Mutating an antibody Fv against a putative gamma-glutamylcyclotransferase

The target, from Subdoligranulum sp. APC924/74: MNNRPVFVYGTLMTGQCADNRLEGAVFAGPARLDGYALYDLGRYPGIVAQPGGTVWGELWYTDDQTVEQMDLYEEEGSLYRRSPVRVLCGGTLREAEAYVYLHEVQGEPWTERWHAR

The starting Fv, with heavy (H:) and light (L:) chains each numbered sequentially: VH: DVQLQESGPSLVKPSQTLSLTCSVTGDSITSREWSWIRKFPGNRLEYMGYVSRDGDTYYNPSLKSRISITRDTSKNQYYLDLNSVTTEDTATYYCANDAGIYWGQGTLVTVSA VL: DIVLTQSPATLSVTPGNSVSLSCRASQSISDYLHWYQQKSHESPRLLIKFASRLLSGIPSRFSGSGSGTDFTLSINSVETEDFGMYFCQQTKNDLWTFGGGTKLEIK

Predicted complex (target, then binder):
């Protein structure tokens, strides 16, 4: 059932180019992830652990099959690692999983909700 | 579903350029990172490099002066060029997504005079 | 470069017995260690990510353990379809490397 909480911050968010991959999932609301920084990598963003950092995104509840497909979409294991995180959603801190970028990042972190330009 | 298939010559002469094509079906070439891996006689595997979703490349430093990985998004293909080959480049060459989930069948390339 | 040393080089086993394959890294790679199987005339097949995470569709007789420098792939009750080569791979640094492999063969 929809017992897999995922925090999305990039192409999977509502209105972004891959948001259809969350069809059938339950939107919980806008969410904030602390302790990570967001980087704009061109056609997609990435987050890396960064003390004091903040990432704006969305919390969704989905199922094992969708997570498996998201892993394939995110190249989990080489491009991103699906990692446990805690996010603030609706005033409540919730456990979730997020895709953490595995390559080196450069430049300044993004300080607002990501959107493709 | 995603499928990969290598193509190219099976025999290349020393000092020439080894050129291989990987044809991808079931997904856009710009959706994933794509790599080349080779297996030498004796079963040693070597990661050669990849091309990113944005077209940036990473190459194994041992190959850096000789290797080029490129892609053609209109044909949904990516390529390996390995310059100045020697008999030590004889191997089975695989294309794969960089996460290691989808692999081609592999193609044996022999470098021989 | 991070060197992965696999042992033994060859492991002969009667089907039904259990085996363990070793992979040792020349420096700590945390859990950034993955296991592949390659049967004769086939492409490599990813079995385990991040030392112990079994991929969907891989039989539960396969398991992985370890962290840091010492890693183990275990196969409980080897089946005839399991014979072939097994490789470990590290992805801790940008230069990804494979171990030299262990050949699992019928005794």
């Amino acid at each position: 059932m929809n017992n897999r909480p995922v925090f999305v911050y990039g192409t999977l968010m509502t209105g972004q180019c891959a948001d259809n991959r969350l069809e059938g999932a339950v939107f919980a609301g806008p969410a904030r992830l602390d302790g990570y920084a967001l980087y704009d990598l061109g056609r997609y963003p990435g987050i890396v652990a960064q003390p004091g950092g903040t990432v704006w995104g969305e919390l969704w509840y989905t199922d094992d099959q969708t997570v498996e497909q998201m892993d394939l979409y995110e190249e989990e294991g080489s491009l991103y690692r699906r990692s446990p995180v805690r996010v603030l959603c609706g005033g409540t801190l919730r456990e979730a999983e997020a895709y953490v970028y595995l390559h080196e990042v450069q430049g300044e972190p993004w300080t607002e909700r990501w959107h493709a330009r | 579903d995603v499928q990969l298939q290598e193509s190219g010559p099976s025999l290349v002469k020393p000092s020439q350029t080894l050129s291989l094509t990987c044809s991808v079906t079931g997904d856009s070439i710009t959706s994933r990172e794509w790599s080349w891996i080779r297996k030498f006689p004796g079963n040693r595997l070597e990661y050669m490099g990849y091309v990113s979703r944005d077209g940036d490349t990473y190459y194994n430093p041992s190959l850096k002066s000789r290797i080029s990985i490129t892609r053609d998004t209109s044909k949904n293909q990516y390529y390996l060029d390995l310059n100045s080959v020697t008999t030590e480049d004889t191997a089975t060459y695989y294309c794969a997504n960089d996460a290691g989930i989808y692999w081609g069948q592999g193609t044996l390339v022999t470098v021989s005079a | 470069d991070i060197v992965l040393t696999q042992s033994p080089a060859t492991l002969s086993v009667t089907p039904g017995n259990s085996v363990s394959l070793s992979c040792r890294a020349s420096q700590s790679i945390s859990d950034y260690l993955h296991w592949y199987q390659q049967k004769s005339h086939e492409s490599p097949r990813l079995l385990i990510k991040f030392a112990s995470r079994l991929l969907s569709g891989i039989p539960s007789r396969f398991s992985g353990s370890g962290s840091g420098t010492d890693f183990t792939l275990s196969i409980n009750s080897v089946e005839t379809e399991d014979f072939g080569m097994y490789f470990c791979q590290q992805t801790k640094n940008d230069l990804w490397t494979f171990g030299g492999g262990t050949k699992l063969e019928i005794k």

All structures and binding outcomes here are computer predictions, not laboratory measurements.

Q: Is L:Arg53 to Gly tolerated without loss of predicted affinity?

A: No, much is lost against the reference, the best design so far and at present the starting Fv. This CDR-L2 arginine forms a salt bridge with target Glu76, despite lying near target Arg81 and Arg82. Glycine offers no replacement, and the mutant has no reliable pose.

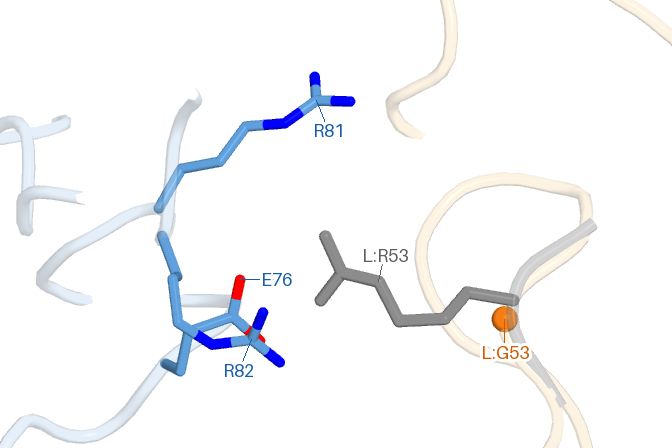
L:Arg53 to Gly on the reference pose near Glu76, Arg81 and Arg82, with the old side chain gray, the new orange and target residues blue. Only one of the repeated predictions is pictured each time, with dashes for its possible hydrogen bonds; the text counts only contacts that most of the models share.

Q: How does L:Ser56 to Asp stack up against the reference on predicted binding?

A: Far behind it. The CDR-L2 serine hydrogen-bonds to Glu68 on a target helix. Aspartate would set one negative charge against another, which may be why no convincing complex emerges.

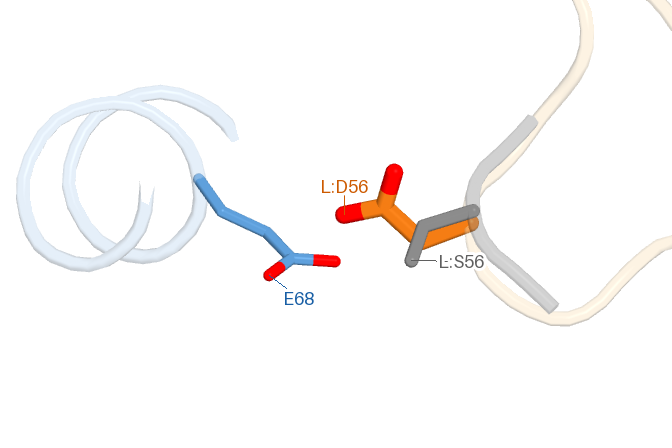
L:Ser56 to Asp on the reference pose, near target Glu68.

Q: What do H:Ala99 to Gly and L:Asp31 to Trp together do to predicted affinity?

A: It decreases sharply. In CDR-H3, the alanine rests against target Glu75 and its backbone hydrogen-bonds to Ser78. In CDR-L1, the aspartate pairs with target Arg81. The mutant gives up both a methyl group and a charge, so its uncertain docking could reflect either.

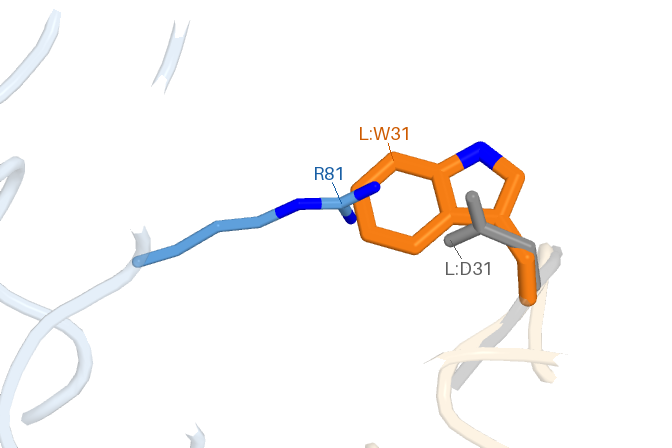
L:Asp31 to Trp on the reference pose, near target Arg81.

Q: How does H:Asn97 to Arg fare against the reference?

A: It is predicted to fare much worse. This CDR-H3 asparagine hydrogen-bonds to target Glu75. Arginine could in principle pair with that acid, but no dependable pose results, perhaps because it is too long for the space.

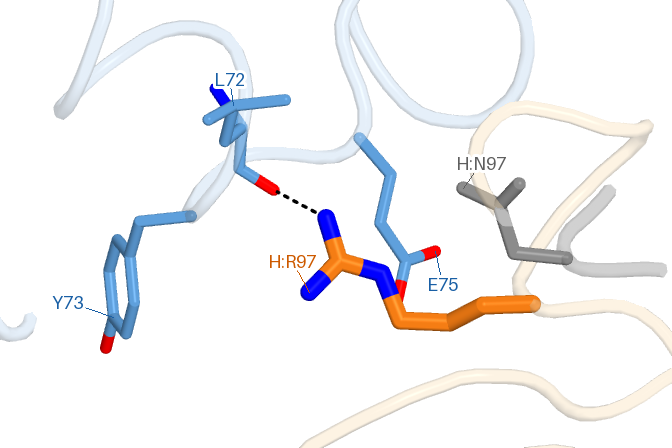
H:Asn97 to Arg, with target Leu72, Tyr73 and Glu75.

Q: With L:Arg53 to Lys, would the binder be expected to hold on more firmly?

A: No, far less firmly. Lysine keeps the charge that pairs with target Glu76, yet like glycine it leaves the pose unresolved. Arginine's reach and broad, hydrogen-bonding tip appear to matter too.

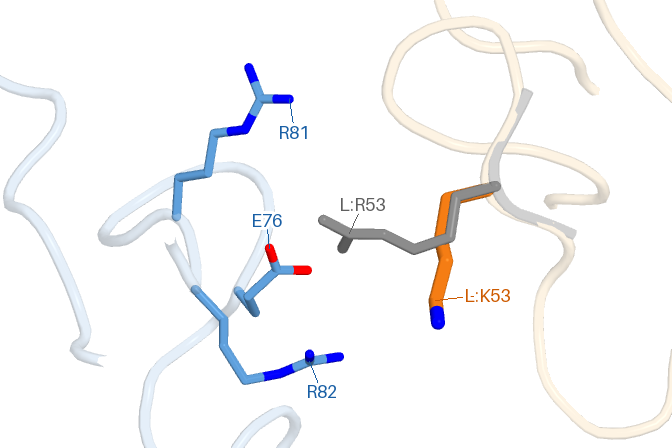
L:Arg53 to Lys on the reference pose, near target Glu76, Arg81 and Arg82.

Q: Is L:Asp31 to Tyr tolerated without loss of modelled affinity?

A: No, the loss is large, and the binder cannot be placed with confidence. A neutral ring cannot reproduce the salt bridge to target Arg81, which suggests that this charge pair is important.

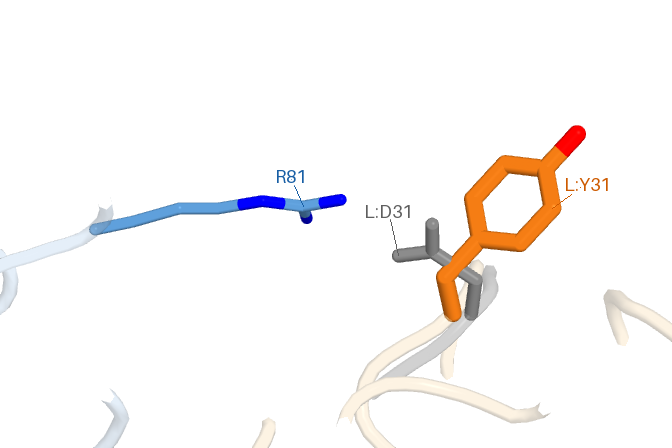
L:Asp31 to Tyr on the reference pose, near target Arg81.

Q: Where does H:Asn97 to Asp stand against the reference on predicted binding?

A: Far behind, with no trustworthy pose. Aspartate keeps the shape but replaces a hydrogen-bond donor with a likely source of repulsion beside target Glu75. Since arginine also does poorly, the position seems to suit a compact, neutral side chain.

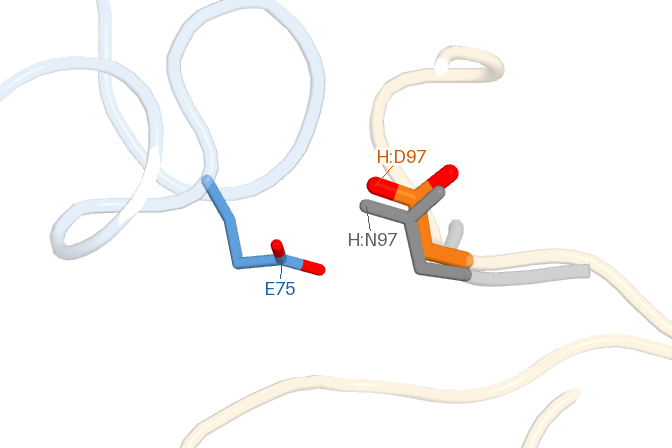
H:Asn97 to Asp on the reference pose, near target Glu75.

Q: What is the effect of H:Ala99 to Thr with L:Asp31 to Trp?

A: Predicted affinity falls steeply, and the docking is unclear. Threonine adds a branch where alanine meets target Glu75, while tryptophan again removes the bridge to Arg81. That loss could suffice, so neither mutant at H:Ala99 reveals what that position tolerates.

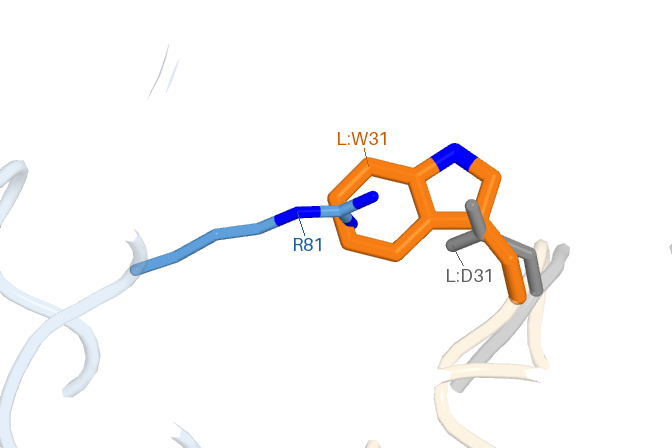
L:Asp31 to Trp on the reference pose, beside target Arg81.

Q: How does the mutant combining H:Asp98 to Arg and L:Asp31 to Tyr fare?

A: Much worse than the reference, by prediction, and without a settled pose. The CDR-H3 aspartate lies against target Ser78, and arginine brings more bulk and the opposite charge. But the tyrosine is very damaging alone, so the arginine cannot be judged.

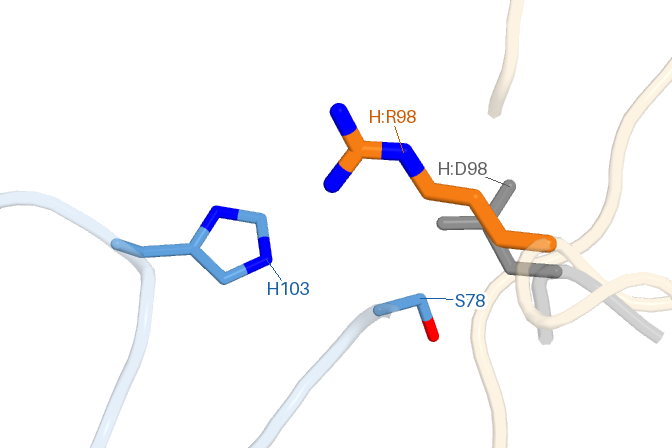
H:Asp98 to Arg, with target Ser78 and His103.

Q: Would H:Arg53 to His with H:Asp54 to Leu tighten the modelled grip?

A: No, it weakens greatly, leaving no credible pose. In CDR-H2, the arginine packs against target Tyr44 and Leu79, hydrogen-bonds to the backbone of Tyr73, and uses its own backbone to bond with Arg43. The aspartate forms a salt bridge with Arg43. Histidine's shorter reach, leucine's lack of charge, or both could be responsible.

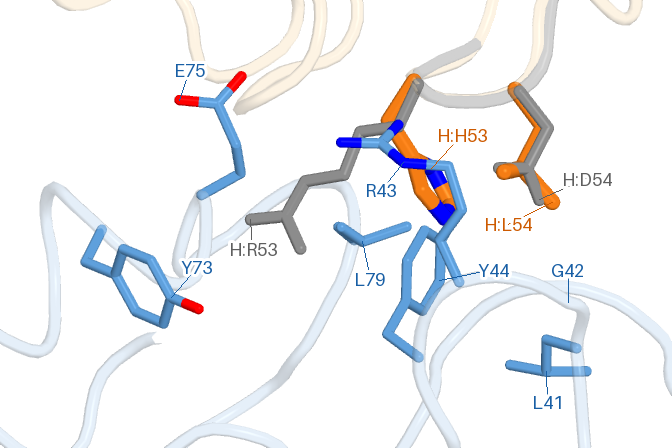
H:Arg53 to His and H:Asp54 to Leu on the reference pose, near target Arg43, Tyr44, Tyr73 and Leu79.

Q: Is L:Thr91 to Val tolerated without loss of predicted affinity?

A: Yes, affinity even improves, and this mutant becomes the reference. The CDR-L3 residue only grazes target Gly77 before and after a methyl replaces its hydroxyl, so its own contacts do not explain the gain.

Elsewhere, H:Tyr50 gains packing and a hydrogen bond with target His103. H:Arg53 takes over the salt bridge to Glu75 from H:Arg32, and H:Asn97 loses its bond to that acid. The benefit may come from this resettling.

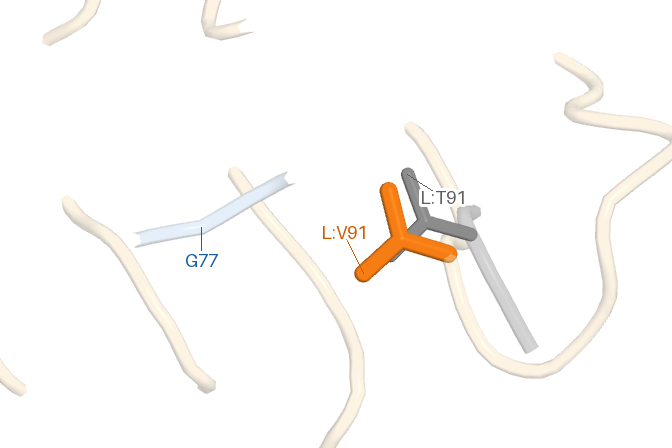
L:Thr91 to Val, with target Gly77.

Q: How does H:Arg32 to Asn stack up on predicted binding?

A: Far behind the new reference. The CDR-H1 arginine lies along target Glu75 and hydrogen-bonds to the backbone of Leu72. Asparagine is probably too short to do both, and no clear pose is found.

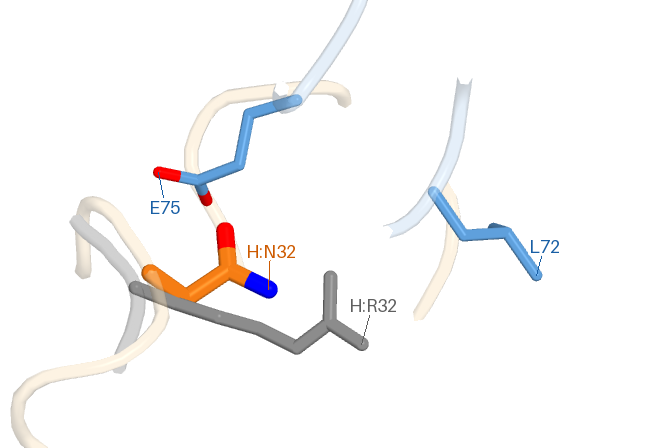
H:Arg32 to Asn on the reference pose, near target Leu72 and Glu75.

Q: What does H:Asp54 to His do to computed affinity?

A: It decreases. Histidine packs against target Arg43 and Tyr44 but gives up the salt bridge to Arg43. The H:Thr30 backbone also loses its bond to Arg43, and H:Glu33 its bonds to Glu75 and His103. New contacts with Glu75 and Leu79 apparently do not compensate.

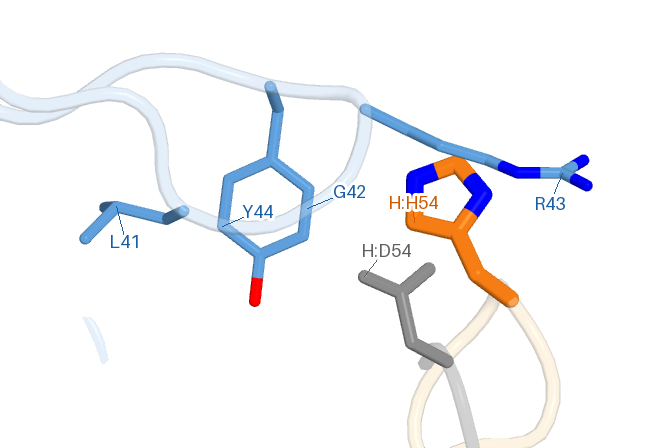
H:Asp54 to His, with target Leu41, Gly42, Arg43 and Tyr44.

Q: How does H:Arg32 to Thr fare against the reference?

A: It is predicted to fare worse. Threonine touches and hydrogen-bonds to target Glu75 but misses the Leu72 backbone. The links from H:Thr30 to Arg43, H:Glu33 to His103 and H:Arg53 to Glu75 also disappear. As with asparagine, the missing length seems costly.

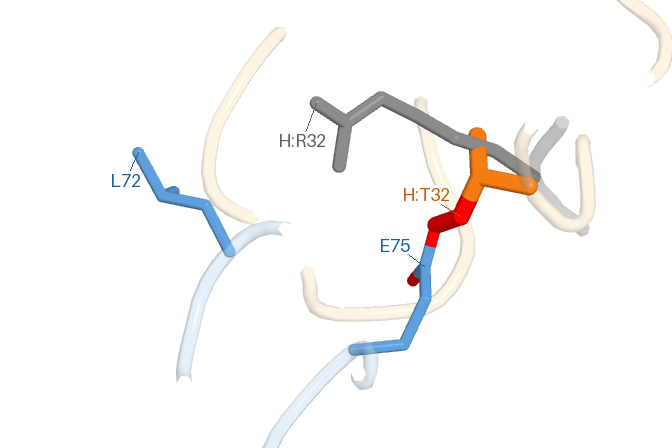
H:Arg32 to Thr, with target Leu72 and Glu75.

Q: With H:Asp98 to Ala, would the binder be expected to hold on more firmly?

A: Yes, more firmly, making this the reference, with L:Val91 retained. Aspartate packs against target Ser78, whereas alanine only brushes Ser78 and Glu75. H:Asn97 regains its bond to Glu75, L:Trp96 meets His103, and H:Arg53 trades its Glu75 bridge for packing on Leu79. Removing an acid near the target's acidic loop plausibly helps.

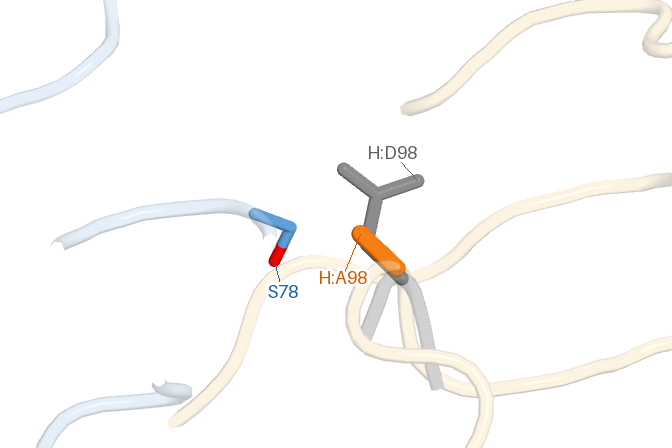
H:Asp98 to Ala, with target Ser78.

Q: Are L:Lys49 to Tyr and L:Trp96 to His tolerated together without loss of predicted affinity?

A: No, affinity drops heavily and the pose becomes unreliable. The framework lysine binds target Glu76 through a salt bridge and a hydrogen bond to its backbone. The CDR-L3 tryptophan covers target Ser78 and His103. Losing the charge is a plausible cause, but the smaller ring at position 96 may contribute.

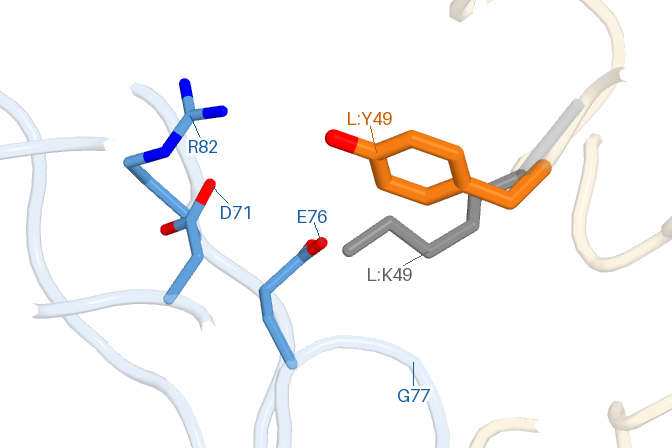
L:Lys49 to Tyr, with target Asp71, Glu76, Gly77 and Arg82.

Q: How does L:Asp94 to Arg with L:Trp96 to Arg stack up on predicted binding?

A: Ahead of the reference, so both CDR-L3 mutations are kept. L:Arg94 still packs against target His103 but drops the aspartate's hydrogen bonds to His103 and the Glu104 backbone. L:Arg96 exchanges the tryptophan's packing for a hydrogen bond to the Ser78 backbone.

H:Ala99 gains a backbone bond to target Glu75, while H:Glu33 leaves His103 and no longer sits close to the like-charged Glu75. Added positive charge may suit this acidic surface, though neither mutation can be credited alone.

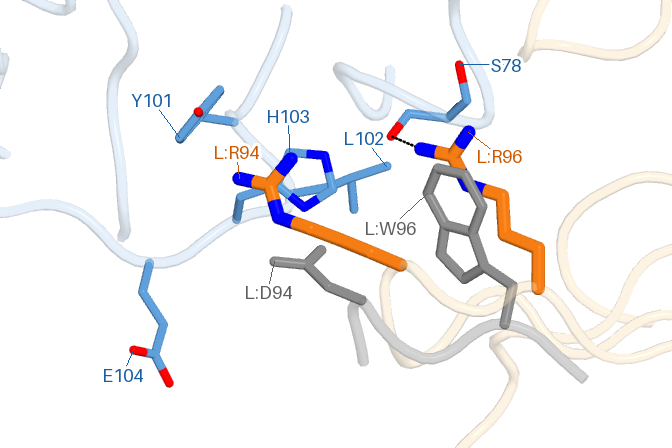
L:Asp94 to Arg and L:Trp96 to Arg, with target Ser78, Tyr101, Leu102, His103 and Glu104.

The best design carries H:Asp98 to Ala, L:Thr91 to Val, L:Asp94 to Arg and L:Trp96 to Arg. It has a confident pose and is predicted to bind far better than the start.

Its sequence: VH: DVQLQESGPSLVKPSQTLSLTCSVTGDSITSREWSWIRKFPGNRLEYMGYVSRDGDTYYNPSLKSRISITRDTSKNQYYLDLNSVTTEDTATYYCANAAGIYWGQGTLVTVSA VL: DIVLTQSPATLSVTPGNSVSLSCRASQSISDYLHWYQQKSHESPRLLIKFASRLLSGIPSRFSGSGSGTDFTLSINSVETEDFGMYFCQQVKNRLRTFGGGTKLEIK

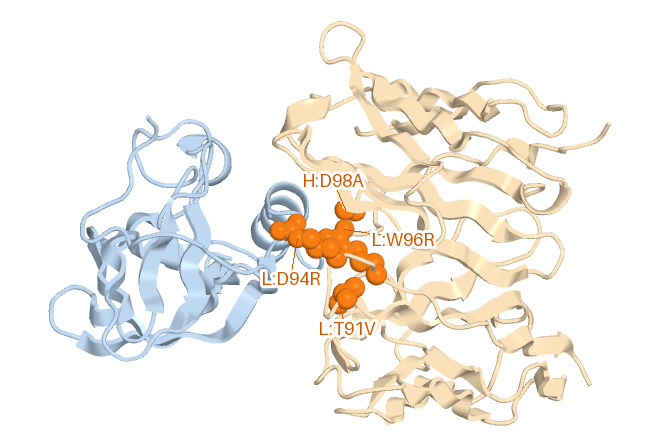
The final complex, with the target pale blue, the binder pale orange and the changed side chains as orange spheres.

The predictions favor meeting the target's Glu75 to Leu79 loop with positive charges and hydrogen-bond donors. That means L:Lys49 and specifically arginine at L:53 for Glu76, and compact, neutral H:Asn97 for Glu75. Long arginines at H:32 and H:53 reach the backbone of target Leu72 and Tyr73, while L:Asp31 supplies an acid for Arg81. Aspartate is also preferred to histidine at H:54, although its bridge to Arg43 is not evident in the final model.

The gains lie in the third CDR loops, where the predictions favor small nonpolar residues at H:98 and L:91 and the arginine pair at L:94 and L:96. They disfavor placing acids beside target Glu68 or Glu75, shortening the interface arginines, and trading salt bridges for aromatic bulk.